User: The target is a pyridoxamine 5'-phosphate oxidase-related FMN-binding protein, with this sequence: MFSPALQRNFSEADEQGTVSEIVSFLQENPVVSLATIDHGKPRVRPVLFMLEENGRLYFCTANAKNMFHQLQEDPSVEFCSVSKETKTMRISGDVVFSGDRSIKERIIAGNDLVRSIYQRADNPVFEVFYIEHGTVDVVDSPGLSARIREF

The starting design is a 63-residue minibinder: MNEKQRELFNKLIKLGEKLKLKTAEDFFASGLMAAAKEEFGMTDSELSPVKKEVIKYYEELNK

The predicted pose of the binder on its target:
């Protein structure tokens, strides 16, 4: 005796819970280190988490920056954020650049630093990207809590 | 501080307040200054007065 509601699998609920955990962490710790690939070599710099919508975690950059060109050549990334409680969150996956006007306007309206740099959402140097799928690893203490999950 | 530096200071303090940061130690551990440095392309020399004002702000806040 099965209903359509019982056919929803266990991993879909886990993915939704994982995204909620990621969003909560990034909202409290929005400065993250972003690692990119540059002709086989790692590069890293701090970026700001902007917002989440529909499971997509949004960030921004300028198209004159090295990281923009690196991401155009290879979208593979890892984000790393650390909380005051010394929890570490690492998120790996591929990013996708977005031209979504609504998202760009929300980012400009919601972040005074970003707005002071770009002024307007239609600034041609203003680029927005997101990660929607990948893996997350949360470590509460060294070597004890490697909880690698897909989302 | 010049006008650019004062604008940055004010924006950083607003973000720190949204994040409930209560001390200068917490503010600098948050990485907000490092992210702003990257986004604005500012040198350490240009940021030094801003860092000093952040310290002063949180010292006054905690009196």
């Amino acid at each position: 005796m099965f209903s359509p509601a019982l056919q929803r699998n266990f991993s879909e609920a886990d993915e939704q819970g994982t995204v909620s955990e990621i969003v909560s962490f990034l909202q409290e710790n929005p400065v993250v280190s972003l690692a990119t690939i540059d002709h086989g070599k790692p590069r890293v710099r701090p970026v700001l988490f902007m917002l989440e919508e529909n499971g997509r975690l949004y960030f921004c950059t300028a198209n004159a920056k090295n990281m923009f060109h690196q991401l155009q050549e290879d979208p593979s990334v890892e984000f790393c954020s650390v909380s005051k409680e010394t929890k570490t969150m690492r998120i790996s996956g591929d990013v996708v650049f977005s031209g979504d006007r609504s998202i760009k306007e929300r980012i400009i309206a919601g972040n005074d630093l970003v707005r002071s740099i770009y002024q307007r959402a239609d600034n041609p140097v203003f680029e927005v990207f997101y990660i929607e799928h990948g893996t997350v690893d949360v470590v509460d203490s060294p070597g004890l809590s490697a909880r690698i999950r897909e989302f | 501080m010049n006008e650019k530096q004062r604008e940055l200071f004010n924006k950083l303090i607003k973000l720190g307040e949204k994040l409930k940061l209560k001390t200068a130690e917490d503010f600098f551990a948050s990485g907000l200054m490092a992210a702003a440095k990257e986004e604005f392309g500012m040198t350490d020399s240009e940021l030094s007065p801003v860092k000093k004002e952040v310290i002063k702000y949180y010292e006054e806040l905690n009196k």

Where does it sit on the target?

Reply: Binder helix 3 lies against the target's strand residues Val31, Arg45, Pro46 and Leu48, and reaches Lys65 in a loop. A helical part of the target presents Asp112, Leu113, Ser116 and Ile117 to binder helices 1 and 3, while helix 2 meets the target's Lys84. All structures and outcomes discussed here are computed predictions, untested by experiment.

User: How would Gly31Leu change the binder's engagement with the target?

Reply: It is predicted to weaken engagement greatly. Binder Gly31 sits in the loop before helix 3 and only grazes the target's Val31. With leucine, the candidate has no reliable modelled placement. The loop may lack room for a side chain, or need a backbone shape that glycine adopts easily.

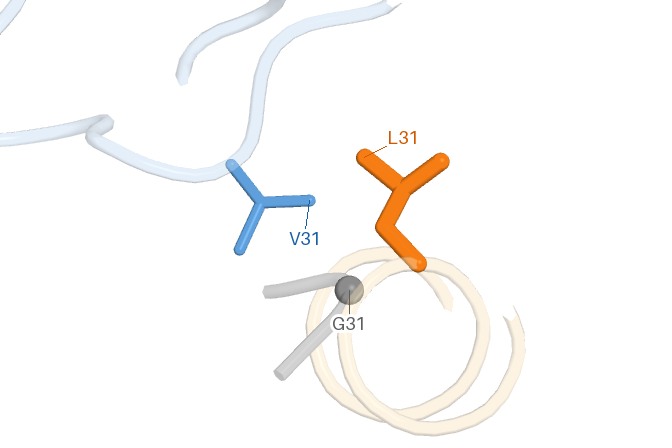
Gly31Leu is shown with target Val31, with the old residue in gray, the new one in orange and the target's residue in blue. These views use one predicted model apiece and draw its polar contacts as dashes; the text counts only contacts that most of the models share.

User: If Leu32Ala were the only difference from the starting binder, would binding remain the same?

Reply: No, predicted binding falls sharply. Leu32, on helix 3, rests against target Val31, and with alanine no dependable complex emerges. A methyl group is probably too small to preserve that hydrophobic contact.

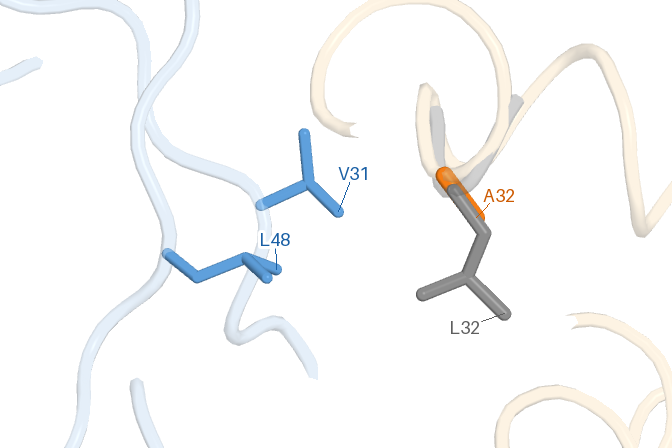
Leu32Ala is shown with target Val31 and Leu48.

User: How would you describe the impact of Leu32Lys on binding?

Reply: Strongly negative, according to the prediction. Leucine's contact with target Val31 again gives way to an uncertain placement. Lysine has length but brings a charge to a nonpolar surface, so the two substitutions together suggest a need for both bulk and hydrophobicity.

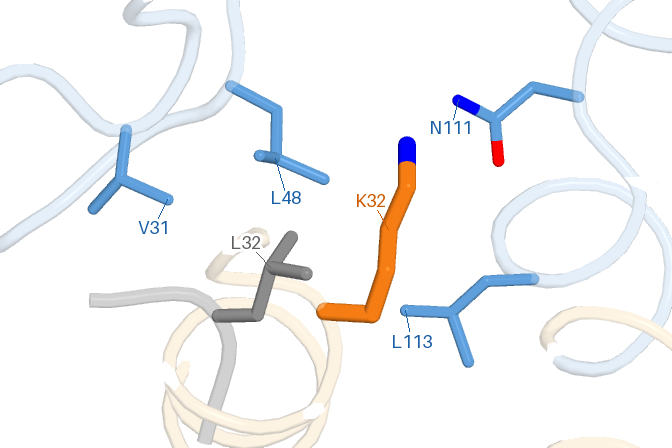
Leu32Lys is shown with target Val31, Leu48, Asn111 and Leu113.

User: Would you classify binding with Ala35Val as increased, decreased or unchanged?

Reply: Increased, in the prediction. Ala35, on helix 3, touches target Val31 and Leu48, whereas valine meets Val31, Pro46 and Val47. Its two extra methyl groups plausibly fill more of the space over these nonpolar strand residues. This candidate becomes the best design so far, and Val35 carries forward.

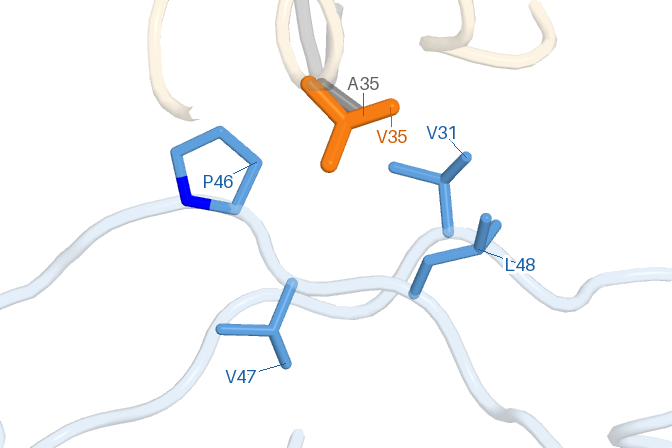
Ala35Val is shown with target Val31, Pro46, Val47 and Leu48.

User: Does the binder mutation Gly31Val leave the target bound more firmly than the best design so far does?

Reply: No, it is expected to be bound far less firmly. Glycine's glancing contact with target Val31 is replaced by no convincing bound arrangement at all. Valine thus behaves like leucine, supporting the idea that this loop needs glycine's small size or flexibility.

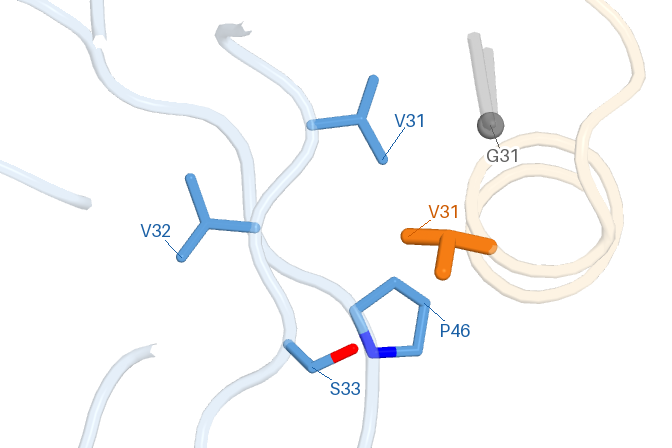
Binder mutation Gly31Val is shown with target Val31, Val32, Ser33 and Pro46.

User: How would Ser30Gln change engagement?

Reply: It weakens modelled engagement. Ser30, on helix 2, just brushes target Val31, while glutamine forms a hydrogen bond to the backbone of target Glu28. That bond may not repay the cost of ordering a longer side chain and stripping away its water, though the contacts alone do not explain the decline.

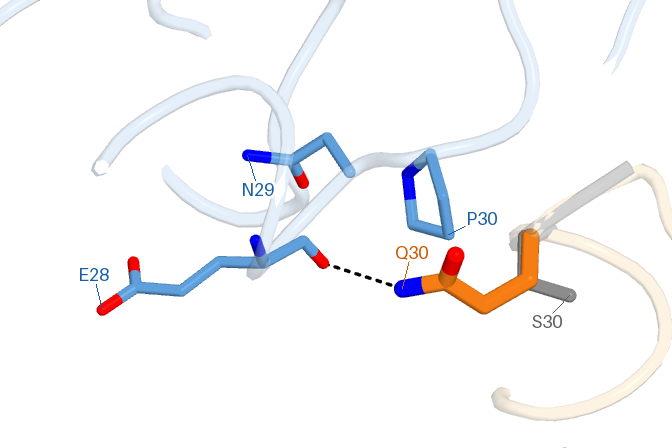
Ser30Gln is shown with target Glu28, Asn29 and Pro30.

User: If Lys11Ile were the only difference from the best design so far, would binding stay the same?

Reply: No, predicted binding rises greatly. In the best design so far, Lys11 on helix 1 lies against target Asp112 and Ser116. Isoleucine instead meets Asp112 and Leu113, and its branched hydrocarbon probably suits that leucine better.

Other contacts shift too: binder Ala36 gains a contact with target Leu113 as binder Leu15 loses one, and binder Glu39 settles against target Ile117. Ile11 is kept alongside Val35.

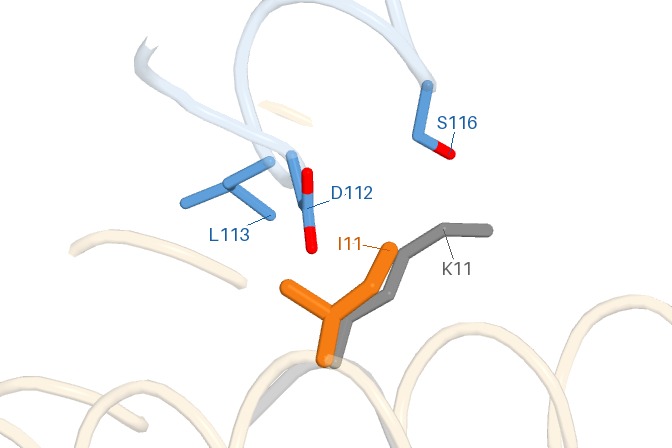
Lys11Ile is shown with target Asp112, Leu113 and Ser116.

User: What impact would Ile11Glu have on binding?

Reply: A large negative one is predicted. Glutamate still touches target Asp112 and Leu113, but puts its negative charge close to that of Asp112. Repulsion and a poorer match to the leucine are likely reasons, and Ile11 stays.

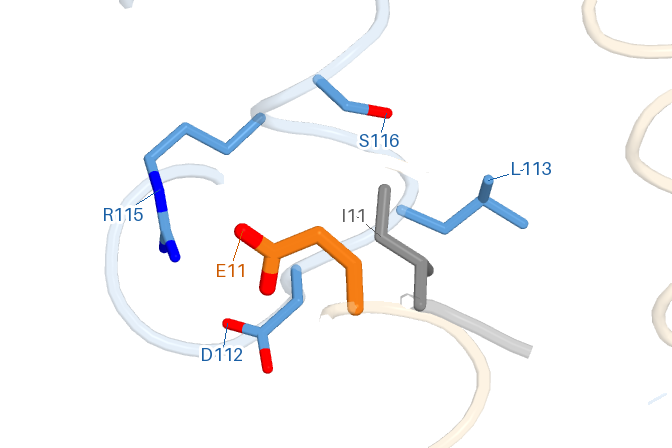
Ile11Glu is shown with target Asp112, Leu113, Arg115 and Ser116.

User: Classify binding after Glu39Gln as increased, decreased or unchanged.

Reply: Essentially unchanged, as computed. Glu39, on helix 3, forms a salt bridge with target Lys65 and leans on target Ile117. Glutamine keeps only the Ile117 contact, which suggests that the charge pair adds little net benefit. The design retains Glu39.

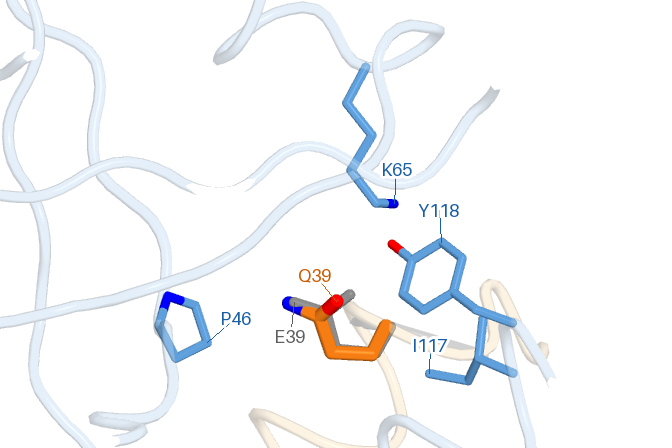
Glu39Gln is shown with target Pro46, Lys65, Ile117 and Tyr118.

User: I'm curious whether Ser30Ile leaves the target held more firmly.

Reply: No, much less firmly in the prediction. Like serine, isoleucine only skims target Val31, and it adds a faint touch on target Lys84. Meanwhile, binder Val35 loses target Val47, and binder Ala36 loses target Leu113. Since glutamine also does worse, position 30 may favor a small residue.

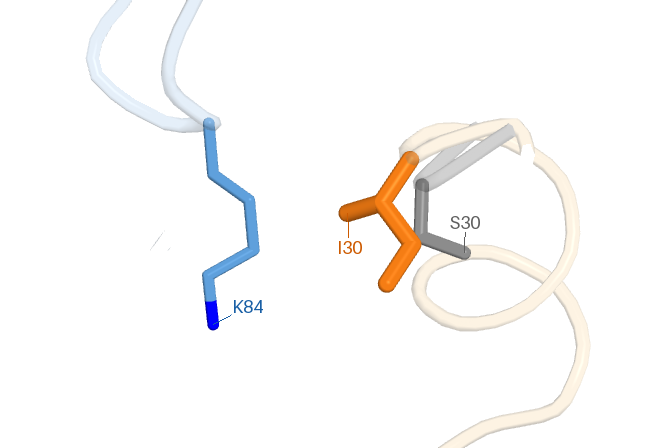
Ser30Ile is shown with target Lys84.

User: How would Asp26Glu alter the binder's engagement?

Reply: It leaves predicted engagement about the same. In the best design so far, Asp26 on helix 2 rests against target Lys84 and forms a salt bridge with it. The longer glutamate makes no lasting target contact, so this pairing appears dispensable. Asp26 remains in place.

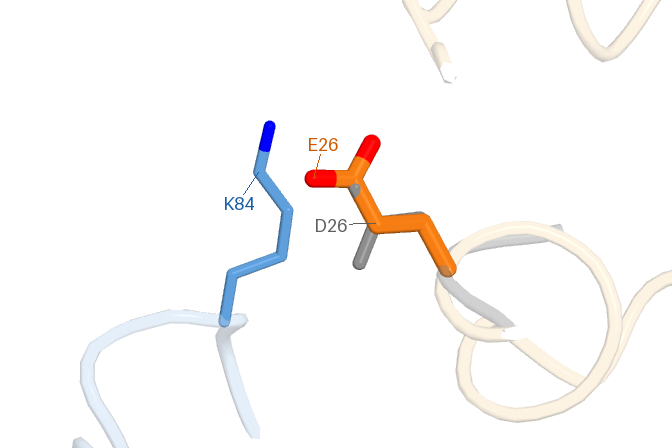
Asp26Glu is shown with target Lys84.

User: With Glu38Trp as the only change, would binding remain the same?

Reply: No, it is expected to decrease. Glu38, on helix 3, lies against target Arg45 and Pro46 and has a backbone hydrogen bond with target Lys65. Tryptophan preserves all of this and adds packing against Lys65. Losing a negative charge near two basic residues may outweigh the extra contact.

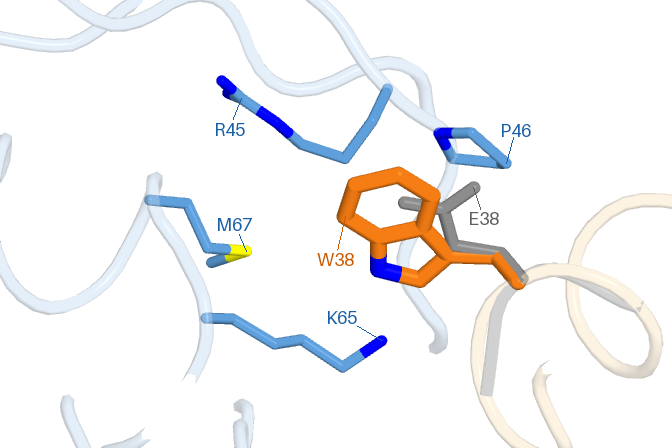
Glu38Trp is shown with target Arg45, Pro46, Lys65 and Met67.

User: How would you describe the impact of Glu7Thr?

Reply: Most likely negative, going by the prediction. Glu7, on helix 1, hardly reaches target Ser116, and threonine has no persistent target contact. Binder Ala36 also loses touch with target Leu113. These small changes offer no clear explanation, although threonine's branching near the backbone can be unfavorable in a helix.

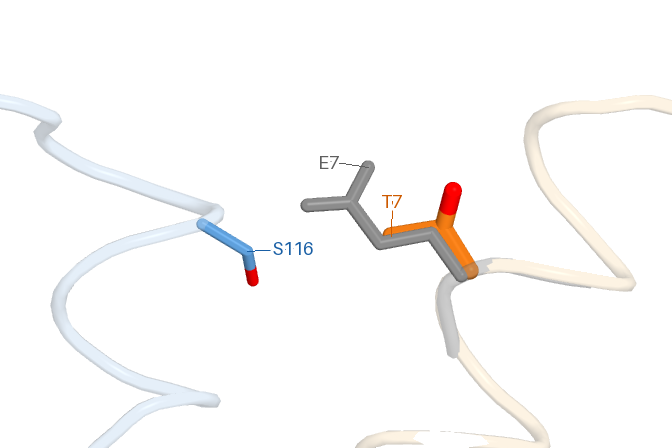
Glu7Thr is shown with target Ser116.

User: Is binding increased, decreased or unchanged with Glu38Gln?

Reply: Greatly decreased, as modelled. Glutamine stays against target Pro46 and hydrogen bonds to its backbone, but gives up glutamate's contacts with target Arg45 and Lys65. Elsewhere, binder Lys14 gains contact with target Asp112, and binder Ala36 loses target Leu113. Both neutral replacements do worse, including this one of similar size, which points to a role for the charge at position 38.

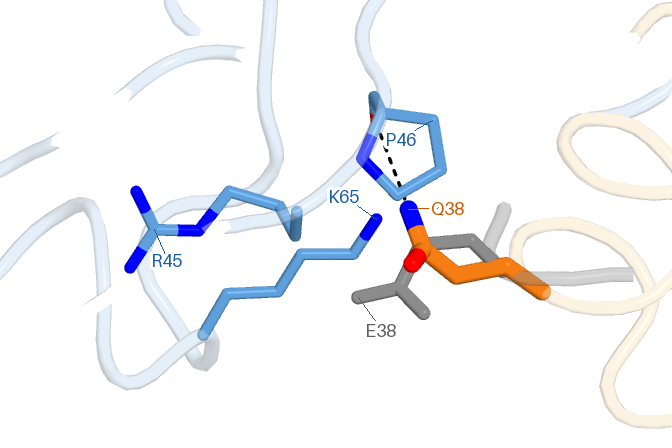
Glu38Gln is shown with target Arg45, Pro46 and Lys65.

User: Does Phe40Thr leave the target bound more firmly than the best design so far does?

Reply: Yes, the prediction is for firmer binding. Phe40, on helix 3, contacts target Leu113 and Ile117. Threonine keeps only Ile117, and binder Ala36 also parts from target Leu113, so that contact seems inessential. Lost contacts do not explain the gain, though the ring may be too bulky for a comfortable fit. Thr40 carries forward with Ile11 and Val35.

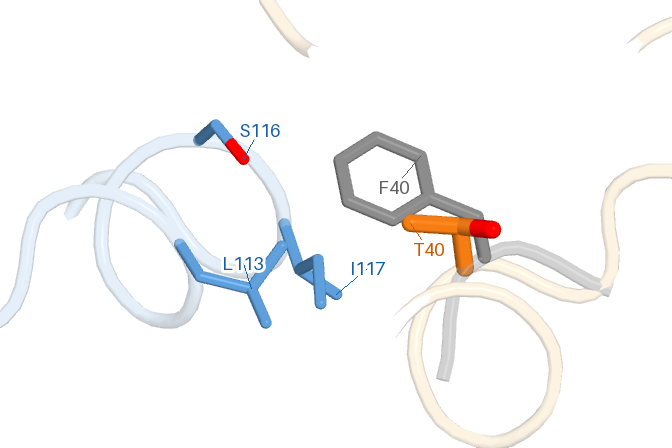
Phe40Thr is shown with target Leu113, Ser116 and Ile117.

User: How would Glu7Gly change engagement with the target?

Reply: Computed engagement is roughly unchanged, so Glu7 stays. Glycine loses the marginal contact with target Ser116 and forms no stable replacement. Glycine is also a poor helix former, so neither that lost contact nor helix preference readily explains the threonine result, although that comparison was made with Phe40 still present.

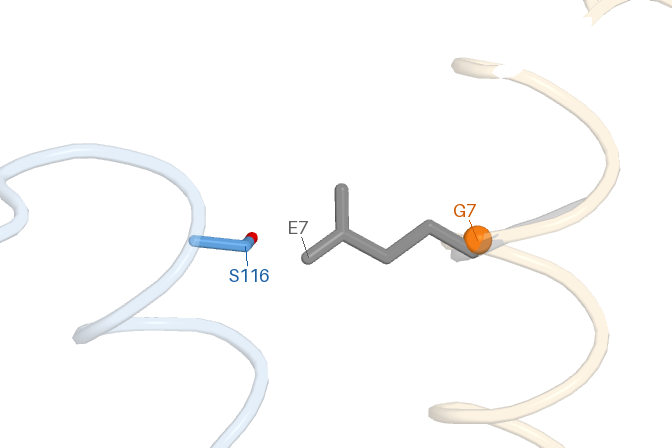
Glu7Gly is shown with target Ser116.

User: Which candidate is best overall?

Reply: The one combining Lys11Ile, Ala35Val and Phe40Thr: MNEKQRELFNILIKLGEKLKLKTAEDFFASGLMAVAKEETGMTDSELSPVKKEVIKYYEELNK

It ranks far above the starting design, with a confidently predicted interface. On helix 1, Ile11 meets target Asp112 and Leu113, Lys14 forms a salt bridge with target Asp112, and Leu19 lies against target Glu28 and Pro30. On helix 2, Asp26 pairs with target Lys84.

On helix 3, Leu32 covers target Val31, and Val35 contacts target Val31, Pro46, Val47 and Leu48. Glu38 engages target Arg45, Pro46 and Lys65, Glu39 pairs with that same lysine, and Thr40 rests on target Ile117.

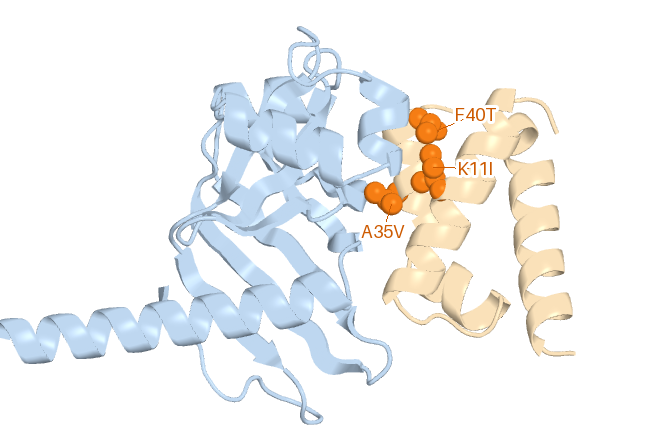
The whole final complex is shown with the target in pale blue, the binder in pale orange and the side chains from Lys11Ile, Ala35Val and Phe40Thr as orange spheres.

User: What does this target want from a binder?

Reply: The predictions favor aliphatic side chains at three binder positions: leucine at 32 and valine at 35 over the target's nonpolar strand surface, and isoleucine at 11 beside target Leu113. They also favor glutamate at 38, near target Arg45 and Lys65, and threonine over phenylalanine at 40. The salt bridges from binder positions 26 and 39 appear less important, at least when removed singly.

They disfavor replacing binder Gly31 with a bulky residue, enlarging Ser30, shrinking or charging Leu32, and neutralizing Glu38. They also argue against threonine at binder position 7, and against a negative charge at position 11, next to the target's Asp112.